The target was a VRR-NUC domain-containing protein from Leptotrichiaceae.

Target sequence: MNEKSLENKIKKHLKDNKHYYIKTHGSVFGKAGVPDLVACIDGKFIGIELKNPNGKGKISKLQIYNLDAILQSGGCTLLTDNYGDYIDFYNEITKKN

Starting antibody Fv, numbered sequentially along each chain: VH: QVQLQQSGAEVKKPGESLKISCEASGYNFADYHIGWVRQMPGKGLEWMGIINDGIGFIRYSPPFQGQVTITADRSITTAYLEWSSLKASDTAMYYCARGLEEGYPSSLAPWGQGTLVTVSS VL: DIQMTQSPDSLAVSLGERATINCESSQTVQFREIKINFLAWYQQKPGQPPKLLISWADERASGVPDRFSGSGSGTSFTLTISSLQAEDVAVYYCQQSRVLPQTFGQGTRLEIK

Predicted starting complex, target first:
Amino acid sequence: MNEKSLENKIKKHLKDNKHYYIKTHGSVFGKAGVPDLVACIDGKFIGIELKNPNGKGKISKLQIYNLDAILQSGGCTLLTDNYGDYIDFYNEITKKN
Amino acid sequence: QVQLQQSGAEVKKPGESLKISCEASGYNFADYHIGWVRQMPGKGLEWMGIINDGIGFIRYSPPFQGQVTITADRSITTAYLEWSSLKASDTAMYYCARGLEEGYPSSLAPWGQGTLVTVSS
Amino acid sequence: DIQMTQSPDSLAVSLGERATINCESSQTVQFREIKINFLAWYQQKPGQPPKLLISWADERASGVPDRFSGSGSGTSFTLTISSLQAEDVAVYYCQQSRVLPQTFGQGTRLEIK
């Protein structure tokens, strides 16, 4: 599955579950290297970076720094090249005990 | 070529103010962070703080918060470190250094040549 | 804050021999699922500013000789000089850049035995 197809599936899932999200274009208000998708799920800040499943894309050091910064701030992050990982991640972050 | 040129050595008395400079060249000043590092005589390196004027970002290490002021002037591509009232314990070598990577606080390269500040009565 | 502790504090090594310097962090400096470490090594010769040797734990900076290498992950890192040269006499520092404030190790003085 290419990155755009993966992105579209994830966006559809977020929309179907009525979660707010923003598709970034690699920057937001002059901040470069932001995750491809940012979302609010159950009150948590979620950053999702998509790798090309065909091996064409490399995650940059700036993108890694930003994902780690979200994690350190108490948010949740996902770096993935497939939809199954996203679903597992989603189920974990929305899991009720 | 990326260069950082620091102002010359200073000899001061306790209670005096001081502002030292770090003039950057060879790159787009607004794209990178500049950090300040203290090295007291015979001691190791201490990270003091960092600025990126392009994004309005300033952070201090806790021991230096409220003790010094880090500023920048993008129009002359210069960062500054300032004391309002020097203490003898401020005697040290002060380095500026640029973040290696664009856009975020990273490891440091290149470094300025250092500014020796001596505070004594 | 993340404390960085180097060992040993000083080291004497014969010319042409291998020198090993260790650095421990009080918290992980690794970004999880990718083994990417926010760890750097610097060399400071007498009377000179520090010079970046290694970034990202194992990436040599431009112009740094192949005899310098970095390894490790998480909380434990090593700088290795495979064949010590006379010009390698210096103090070496590790530094984490994962969390602000960035922090340096206390330094390791390397001398010729």
């Amino acid at each position: 599955m290419n990155e755009k197809s993966l992105e579209n599936k994830i966006k559809k899932h977020l929309k179907d579950n009525k979660h707010y999200y923003i598709k970034t274009h690699g920057s937001v208000f002059g901040k470069a290297g932001v995750p491809d998708l940012v979302a609010c799920i159950d009150g948590k800040f979620i950053g999702i970076e998509l790798k090309n499943p065909n091996g064409k894309g490399k995650i940059s050091k700036l993108q890694i720094y930003n994902l780690d910064a979200i994690l350190q701030s108490g948010g949740c992050t996902l770096l993935t090249d497939n939809y199954g990982d996203y679903i597992d991640f989603y189920n974990e972050i929305t899991k009720k005990n | 070529q990326v260069q950082l040129q620091q102002s010359g050595a200073e000899v001061k008395k306790p209670g005096e103010s001081l502002k030292i400079s770090c003039e950057a060249s060879g790159y787009n000043f607004a794209d990178y962070h500049i950090g300040w590092v203290r090295q007291m005589p015979g001691k190791g390196l201490e990270w003091m703080g960092i600025i990126n004027d392009g994004i309005g970002f300033i952070r201090y290490s806790p021991p230096f918060q409220g003790q010094v002021t880090i500023t920048a002037d993008r129009s002359i591509t210069t960062a500054y470190l300032e004391w309002s009232s020097l203490k003898a314990s401020d005697t040290a070598m002060y380095y500026c250094a640029r973040g290696l990577e664009e856009g975020y606080p990273s490891s440091l390269a290149p470094w300025g040549q250092g500014t020796l500040v001596t505070v004594s009565s | 804050d993340i404390q960085m502790t180097q060992s040993p504090d000083s080291l004497a090594v014969s010319l042409g021999e291998r020198a090993t310097i260790n650095c421990e962090s009080s918290q992980t400096v690794q970004f999880r699922e990718i083994k990417i470490n926010f760890l750097a090594w610097y060399q400071q010769k007498p009377g000179q500013p520090p010079k970046l040797l290694i970034s990202w734990a194992d990436e040599r900076a431009s112009g740094v000789p192949d005899r310098f290498s970095g390894s490790g992950s998480g909380t434990s890192f090593t700088l290795t000089i495979s064949s010590l040269q006379a010009e390698d006499v210096a103090v070496y520092y590790c530094q984490q850049s994962r969390v602000l404030p960035q922090t340096f190790g206390q330094g390791t003085r390397l001398e010729i035995k």

All structures and outcomes here were predicted rather than measured, and may not reflect real binding.

## Mutant 1: heavy-chain Y104M, light-chain I36V

Relative to the start, heavy-chain Y104M with light-chain I36V made a better predicted binder, which became the working design. In CDR-H3, Met104 lay against target Lys61, Leu62 and Tyr65, as tyrosine had. In CDR-L1, the smaller Val36 kept isoleucine's contact with target Ile64. Heavy-chain Glu101 lost its salt bridge to target Lys61. Flexible methionine may have fitted this helical surface better, but neither change could be credited alone.

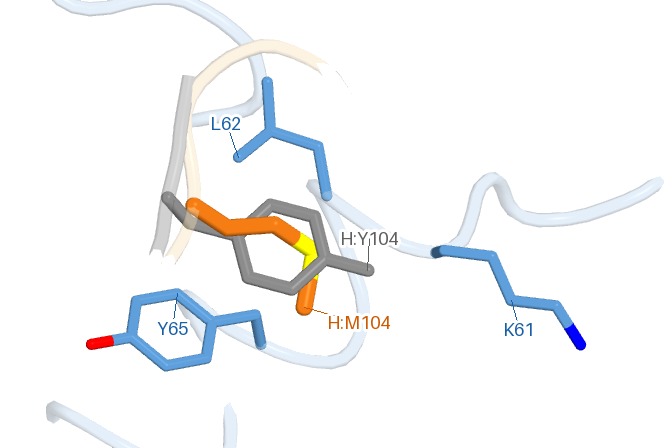
Heavy-chain Y104M beside target Lys61, Leu62 and Tyr65, with the old side chain gray, the new one orange and target residues blue. In every panel, a dashed line is a polar contact in that particular model; the text goes by what most predictions agree on, which may be fewer bonds.

## Mutant 2: light-chain R98E

The computed effect of light-chain R98E on binding was unfavorable. Arg98, in CDR-L3, had rested against target Asp68 and formed a salt bridge with it. Glutamate preserved a backbone hydrogen bond to target Gln72 but put a negative charge near Asp68, probably turning attraction into repulsion.

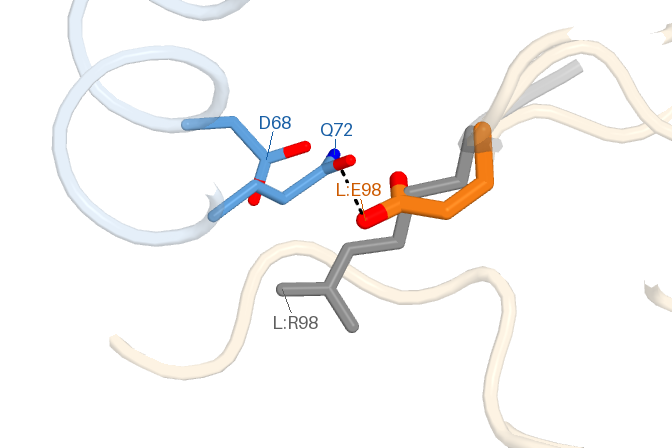
Light-chain R98E with target Asp68 and Gln72.

## Mutant 3: heavy-chain E101W, light-chain F31Y

With heavy-chain E101W and light-chain F31Y, the modelled interaction lost much of the working design's strength. Glu101 in CDR-H3 had touched target Lys61, while Phe31 in CDR-L1 had covered target Ile64, Leu67 and Asp68. The mutant could not be placed reliably, so its contacts were unknown. Tryptophan's bulk, or the cost of burying tyrosine's hydroxyl, could have been responsible.

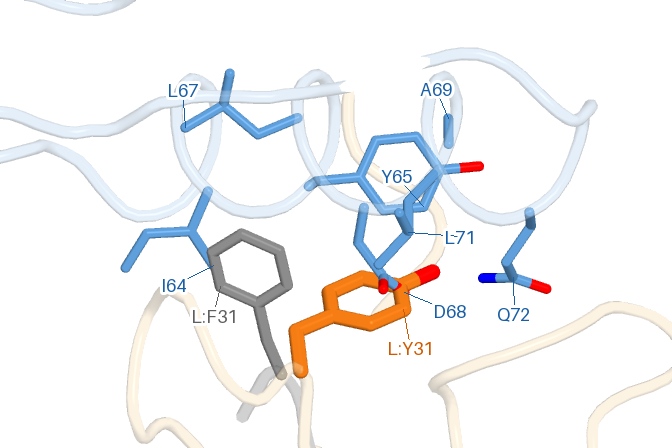
Light-chain F31Y overlaid on the working design's pose, with target Ile64, Tyr65, Leu67, Asp68, Ala69, Leu71 and Gln72.

## Mutant 4: light-chain F31K and W56G

As a variant of the working design, light-chain F31K with W56G was predicted to bind far more weakly. No dependable pose emerged. Lysine brought a charge to the position facing target Ile64 and Leu67, and glycine removed the CDR-L2 ring that had leaned on target Lys61. Either loss of aromatic packing might have been costly.

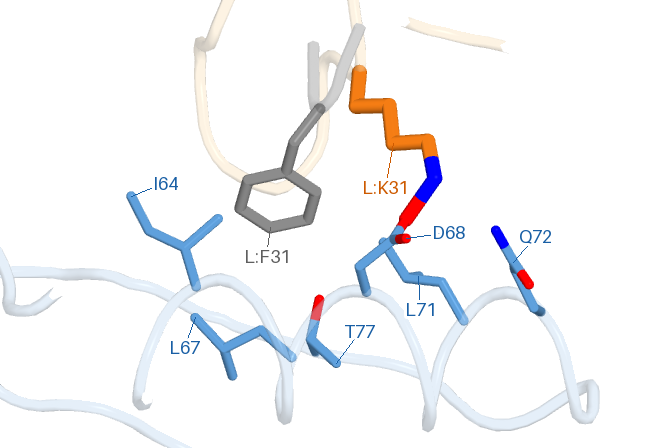
Light-chain F31K with target Ile64, Leu67, Asp68, Leu71, Gln72 and Thr77.

## Mutant 5: light-chain W56R

The binding prediction for light-chain W56R was a large loss. Tryptophan had offered a broad, uncharged face to target Lys61, whose long hydrocarbon stem suits such a partner. Arginine would instead bring positive charges together, although the uncertain pose left this explanation an inference.

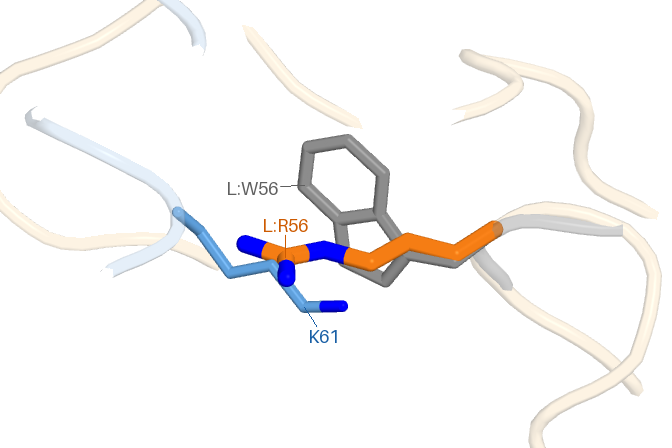
Light-chain W56R overlaid on the working design's pose, with target Lys61.

## Mutant 6: light-chain R98T

Once light-chain R98T was introduced, the antibody became a much weaker predicted binder, with no trustworthy placement. Short, neutral threonine could not reproduce arginine's salt bridge to target Asp68. Taken with R98E, this suggested that losing arginine was costly even without repulsion. The contacts did not explain why threonine fared worse than glutamate.

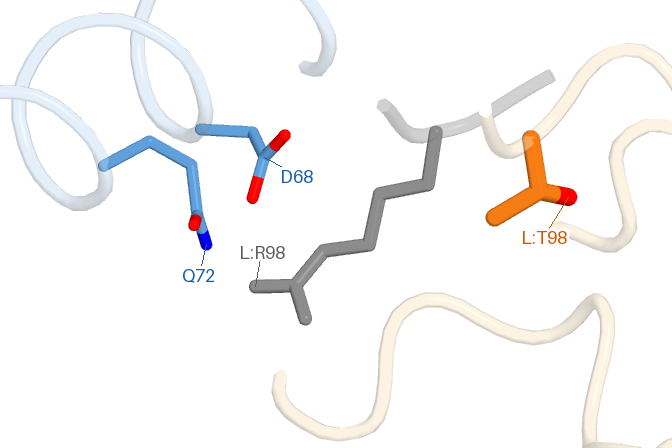
Light-chain R98T with target Asp68 and Gln72.

## Mutant 7: heavy-chain G54A

Relative to the working design, heavy-chain G54A gave a roughly equivalent predicted binder and was not kept. Neither residue at this CDR-H2 position touched the target consistently, so the added methyl group probably had little to act on.

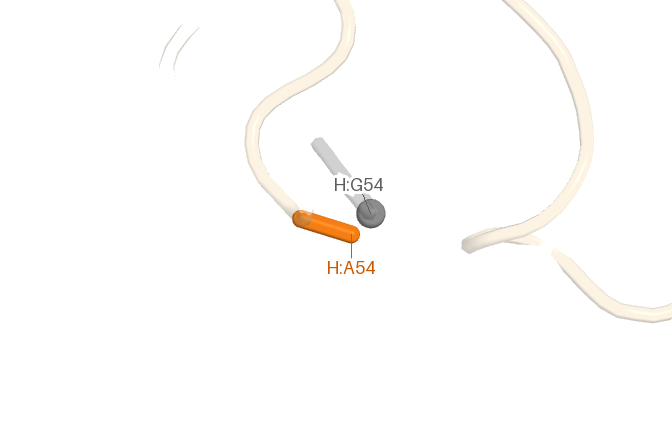
Heavy-chain G54A, with no target residue near enough to draw.

## Mutant 8: light-chain I34P

The expected effect of light-chain I34P on binding was essentially null, and the working design stood. Ile34, in CDR-L1, had contacted target Ile64 and Leu79. Proline kept both and added target Ile59, while light-chain Val36 reached target Lys61. Touching more residues did not, in itself, improve the prediction.

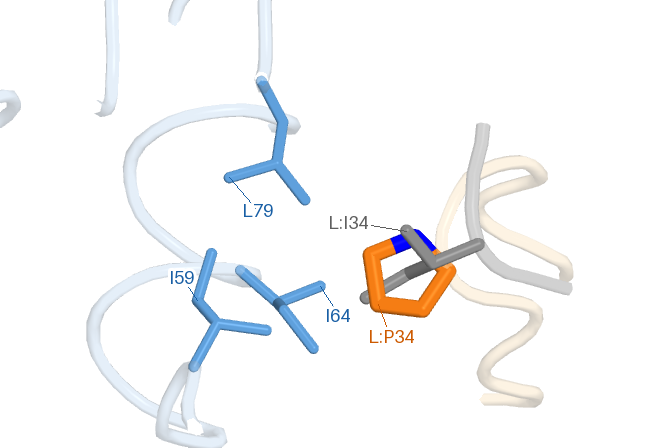
Light-chain I34P with target Ile59, Ile64 and Leu79.

## Mutant 9: heavy-chain E101D, light-chain F31L

With heavy-chain E101D and light-chain F31L, the computed interaction fell far below the working design in strength. Aspartate kept the charge but shortened the reach toward target Lys61. Leucine stayed hydrophobic but lacked the flat ring that had covered target Ile64, Leu67 and Asp68. Shape may therefore have mattered, but the pose was unresolved and the two effects could not be separated.

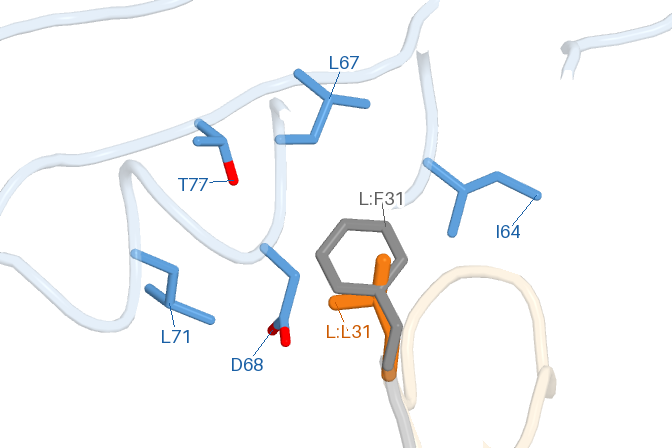
Light-chain F31L with target Ile64, Leu67, Asp68, Leu71 and Thr77.

## Mutant 10: heavy-chain P105E

Heavy-chain P105E was a weaker predicted binder than the working design. Pro105, in CDR-H3, had sat against target Tyr65, whereas the mutant had no reliable pose. Proline both stiffens loops and packs well against aromatic rings, and flexible, charged glutamate plausibly did neither.

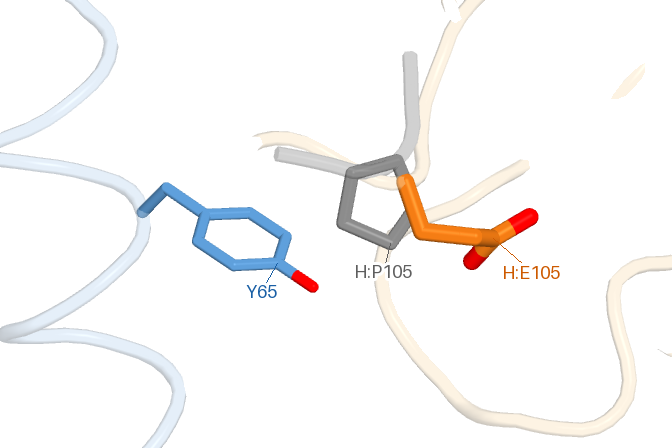
Heavy-chain P105E with target Tyr65.

## Mutant 11: light-chain I34A

The binding prediction for light-chain I34A was a gain, and the change joined the working design. Alanine kept the contact with target Ile64 but gave up Leu79. Its neighbor, light-chain Glu33, now met target Leu79 and hydrogen-bonded to target Thr77. The small side chain may have let the loop settle in a way that isoleucine and proline had not.

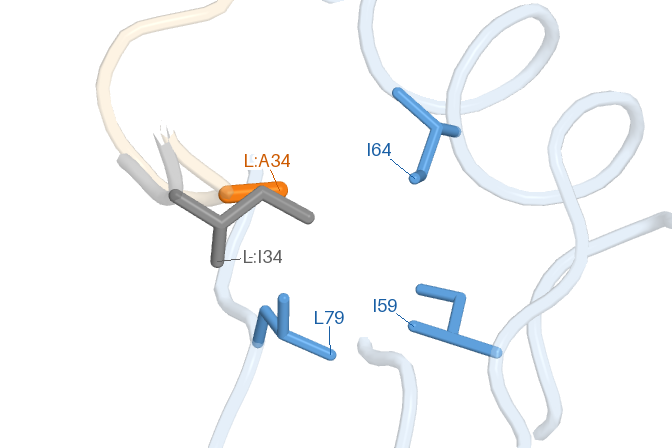
Light-chain I34A with target Ile59, Ile64 and Leu79.

## Mutant 12: light-chain F31W and F38K

Once light-chain F31W and F38K were introduced, the antibody was expected to bind far more weakly. Phe31 had by now extended its contacts to target Leu71, and Phe38, also in CDR-L1, had lain against target Tyr65 and Asp68. The model found no convincing arrangement for the mutant. Tryptophan may have crowded the helix, or lysine may have been a poor substitute for a ring despite the nearby acid.

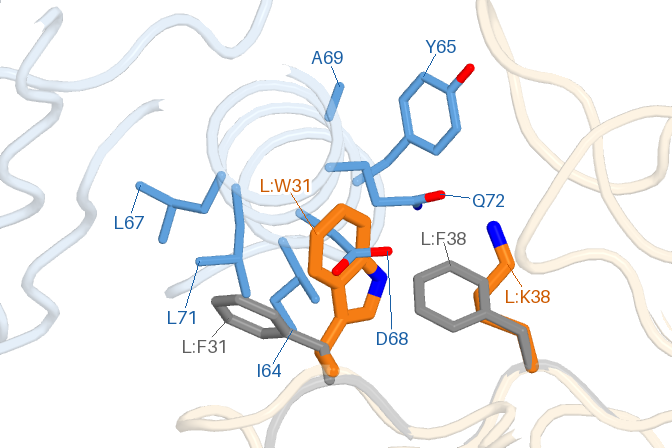
Light-chain F31W and F38K overlaid on the working design's pose, with target Ile64, Tyr65, Leu67, Asp68, Ala69, Leu71 and Gln72.

## Mutant 13: light-chain S97F

Relative to the working design, light-chain S97F made a better predicted binder and was carried forward. Neither residue at this CDR-L3 position made lasting contact with the target, and light-chain Arg98 lost its backbone hydrogen bond to target Gln72. The contacts thus left the gain unexplained, though phenylalanine might have supported the loop from within the antibody.

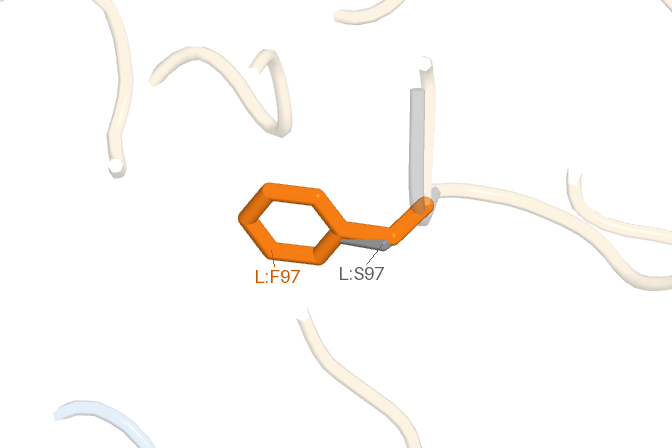
Light-chain S97F, with no target residue near enough to draw.

## Mutant 14: light-chain F31G and W56F

The modelled effect of light-chain F31G with W56F on binding was strongly unfavorable. Phe56 still met target Lys61, but Gly31 only grazed target Asp68, giving up Ile64, Leu67 and Leu71.

Other contacts shifted too. Light-chain Arg32 gained a backbone hydrogen bond to target Asp68 and contact with Leu71, and heavy-chain Ile55 reached target Gly30. Packing was lost between heavy-chain Glu101 and target Lys61, light-chain Glu33 and target Leu78, and light-chain Phe38 and target Asp68. Removing the Phe31 ring could have unsettled the interface, but a contribution from W56F could not be excluded.

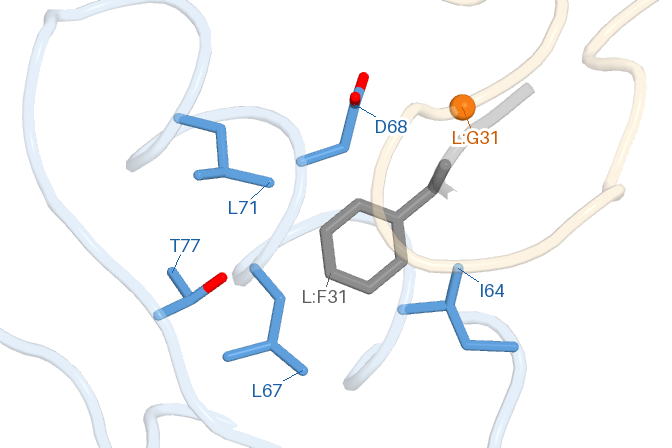
Light-chain F31G with target Ile64, Leu67, Asp68, Leu71 and Thr77.

## Mutant 15: light-chain F31H

With light-chain F31H, the predicted interaction lost strength against the working design. Histidine retained target Ile64 and Asp68 but no longer reached Leu67 or Leu71. Light-chain Val99 picked up target Gln72, while light-chain Glu33 lost its hydrogen bond to target Thr77. This single change suggested that a smaller, more polar ring suited the leucine patch less well.

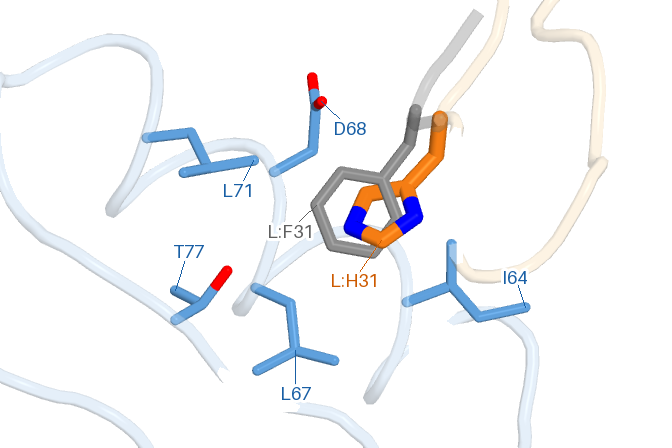
Light-chain F31H with target Ile64, Leu67, Asp68, Leu71 and Thr77.

## What the predictions favored

The best design combined heavy-chain Y104M with light-chain I36V, I34A and S97F. It was predicted to bind far better than the start, with moderate confidence in its interface.

Final sequence: VH: QVQLQQSGAEVKKPGESLKISCEASGYNFADYHIGWVRQMPGKGLEWMGIINDGIGFIRYSPPFQGQVTITADRSITTAYLEWSSLKASDTAMYYCARGLEEGMPSSLAPWGQGTLVTVSS VL: DIQMTQSPDSLAVSLGERATINCESSQTVQFREAKVNFLAWYQQKPGQPPKLLISWADERASGVPDRFSGSGSGTSFTLTISSLQAEDVAVYYCQQFRVLPQTFGQGTRLEIK

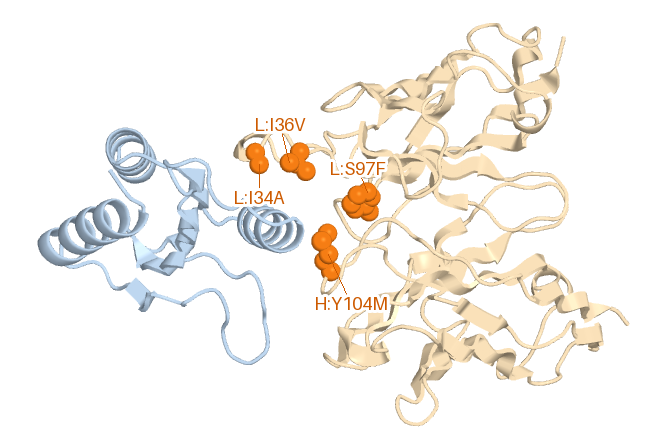
The whole final complex, with the target pale blue, the antibody pale orange and side chains that differ from the start as orange spheres.

The predictions favored hydrophobic packing along the target's helical face from Lys61 to Leu71, with opposite charges meeting its charged residues. On the light chain, that meant Phe31 over target Ile64, Leu67 and Leu71, Phe38 against target Tyr65, Arg98 paired with target Asp68, and both Trp56 and the salt-bridging Glu59 at target Lys61. Heavy-chain Met104 and Pro105 supplied nonpolar packing at target Tyr65, and heavy-chain Glu101 rested on target Lys61.

Small light-chain residues, Ala34 and Val36, sat at target Ile64, while light-chain Glu33 hydrogen-bonded to the target strand at Thr77 and the Leu79 backbone. Light-chain Phe97 was favored without steady target contact.

The predictions argued against placing like charges beside target Lys61 or Asp68, and against replacing heavy-chain Pro105 or light-chain Trp56 or Arg98. Every mutant lacking light-chain Phe31 also fared worse, although only histidine was tested there alone.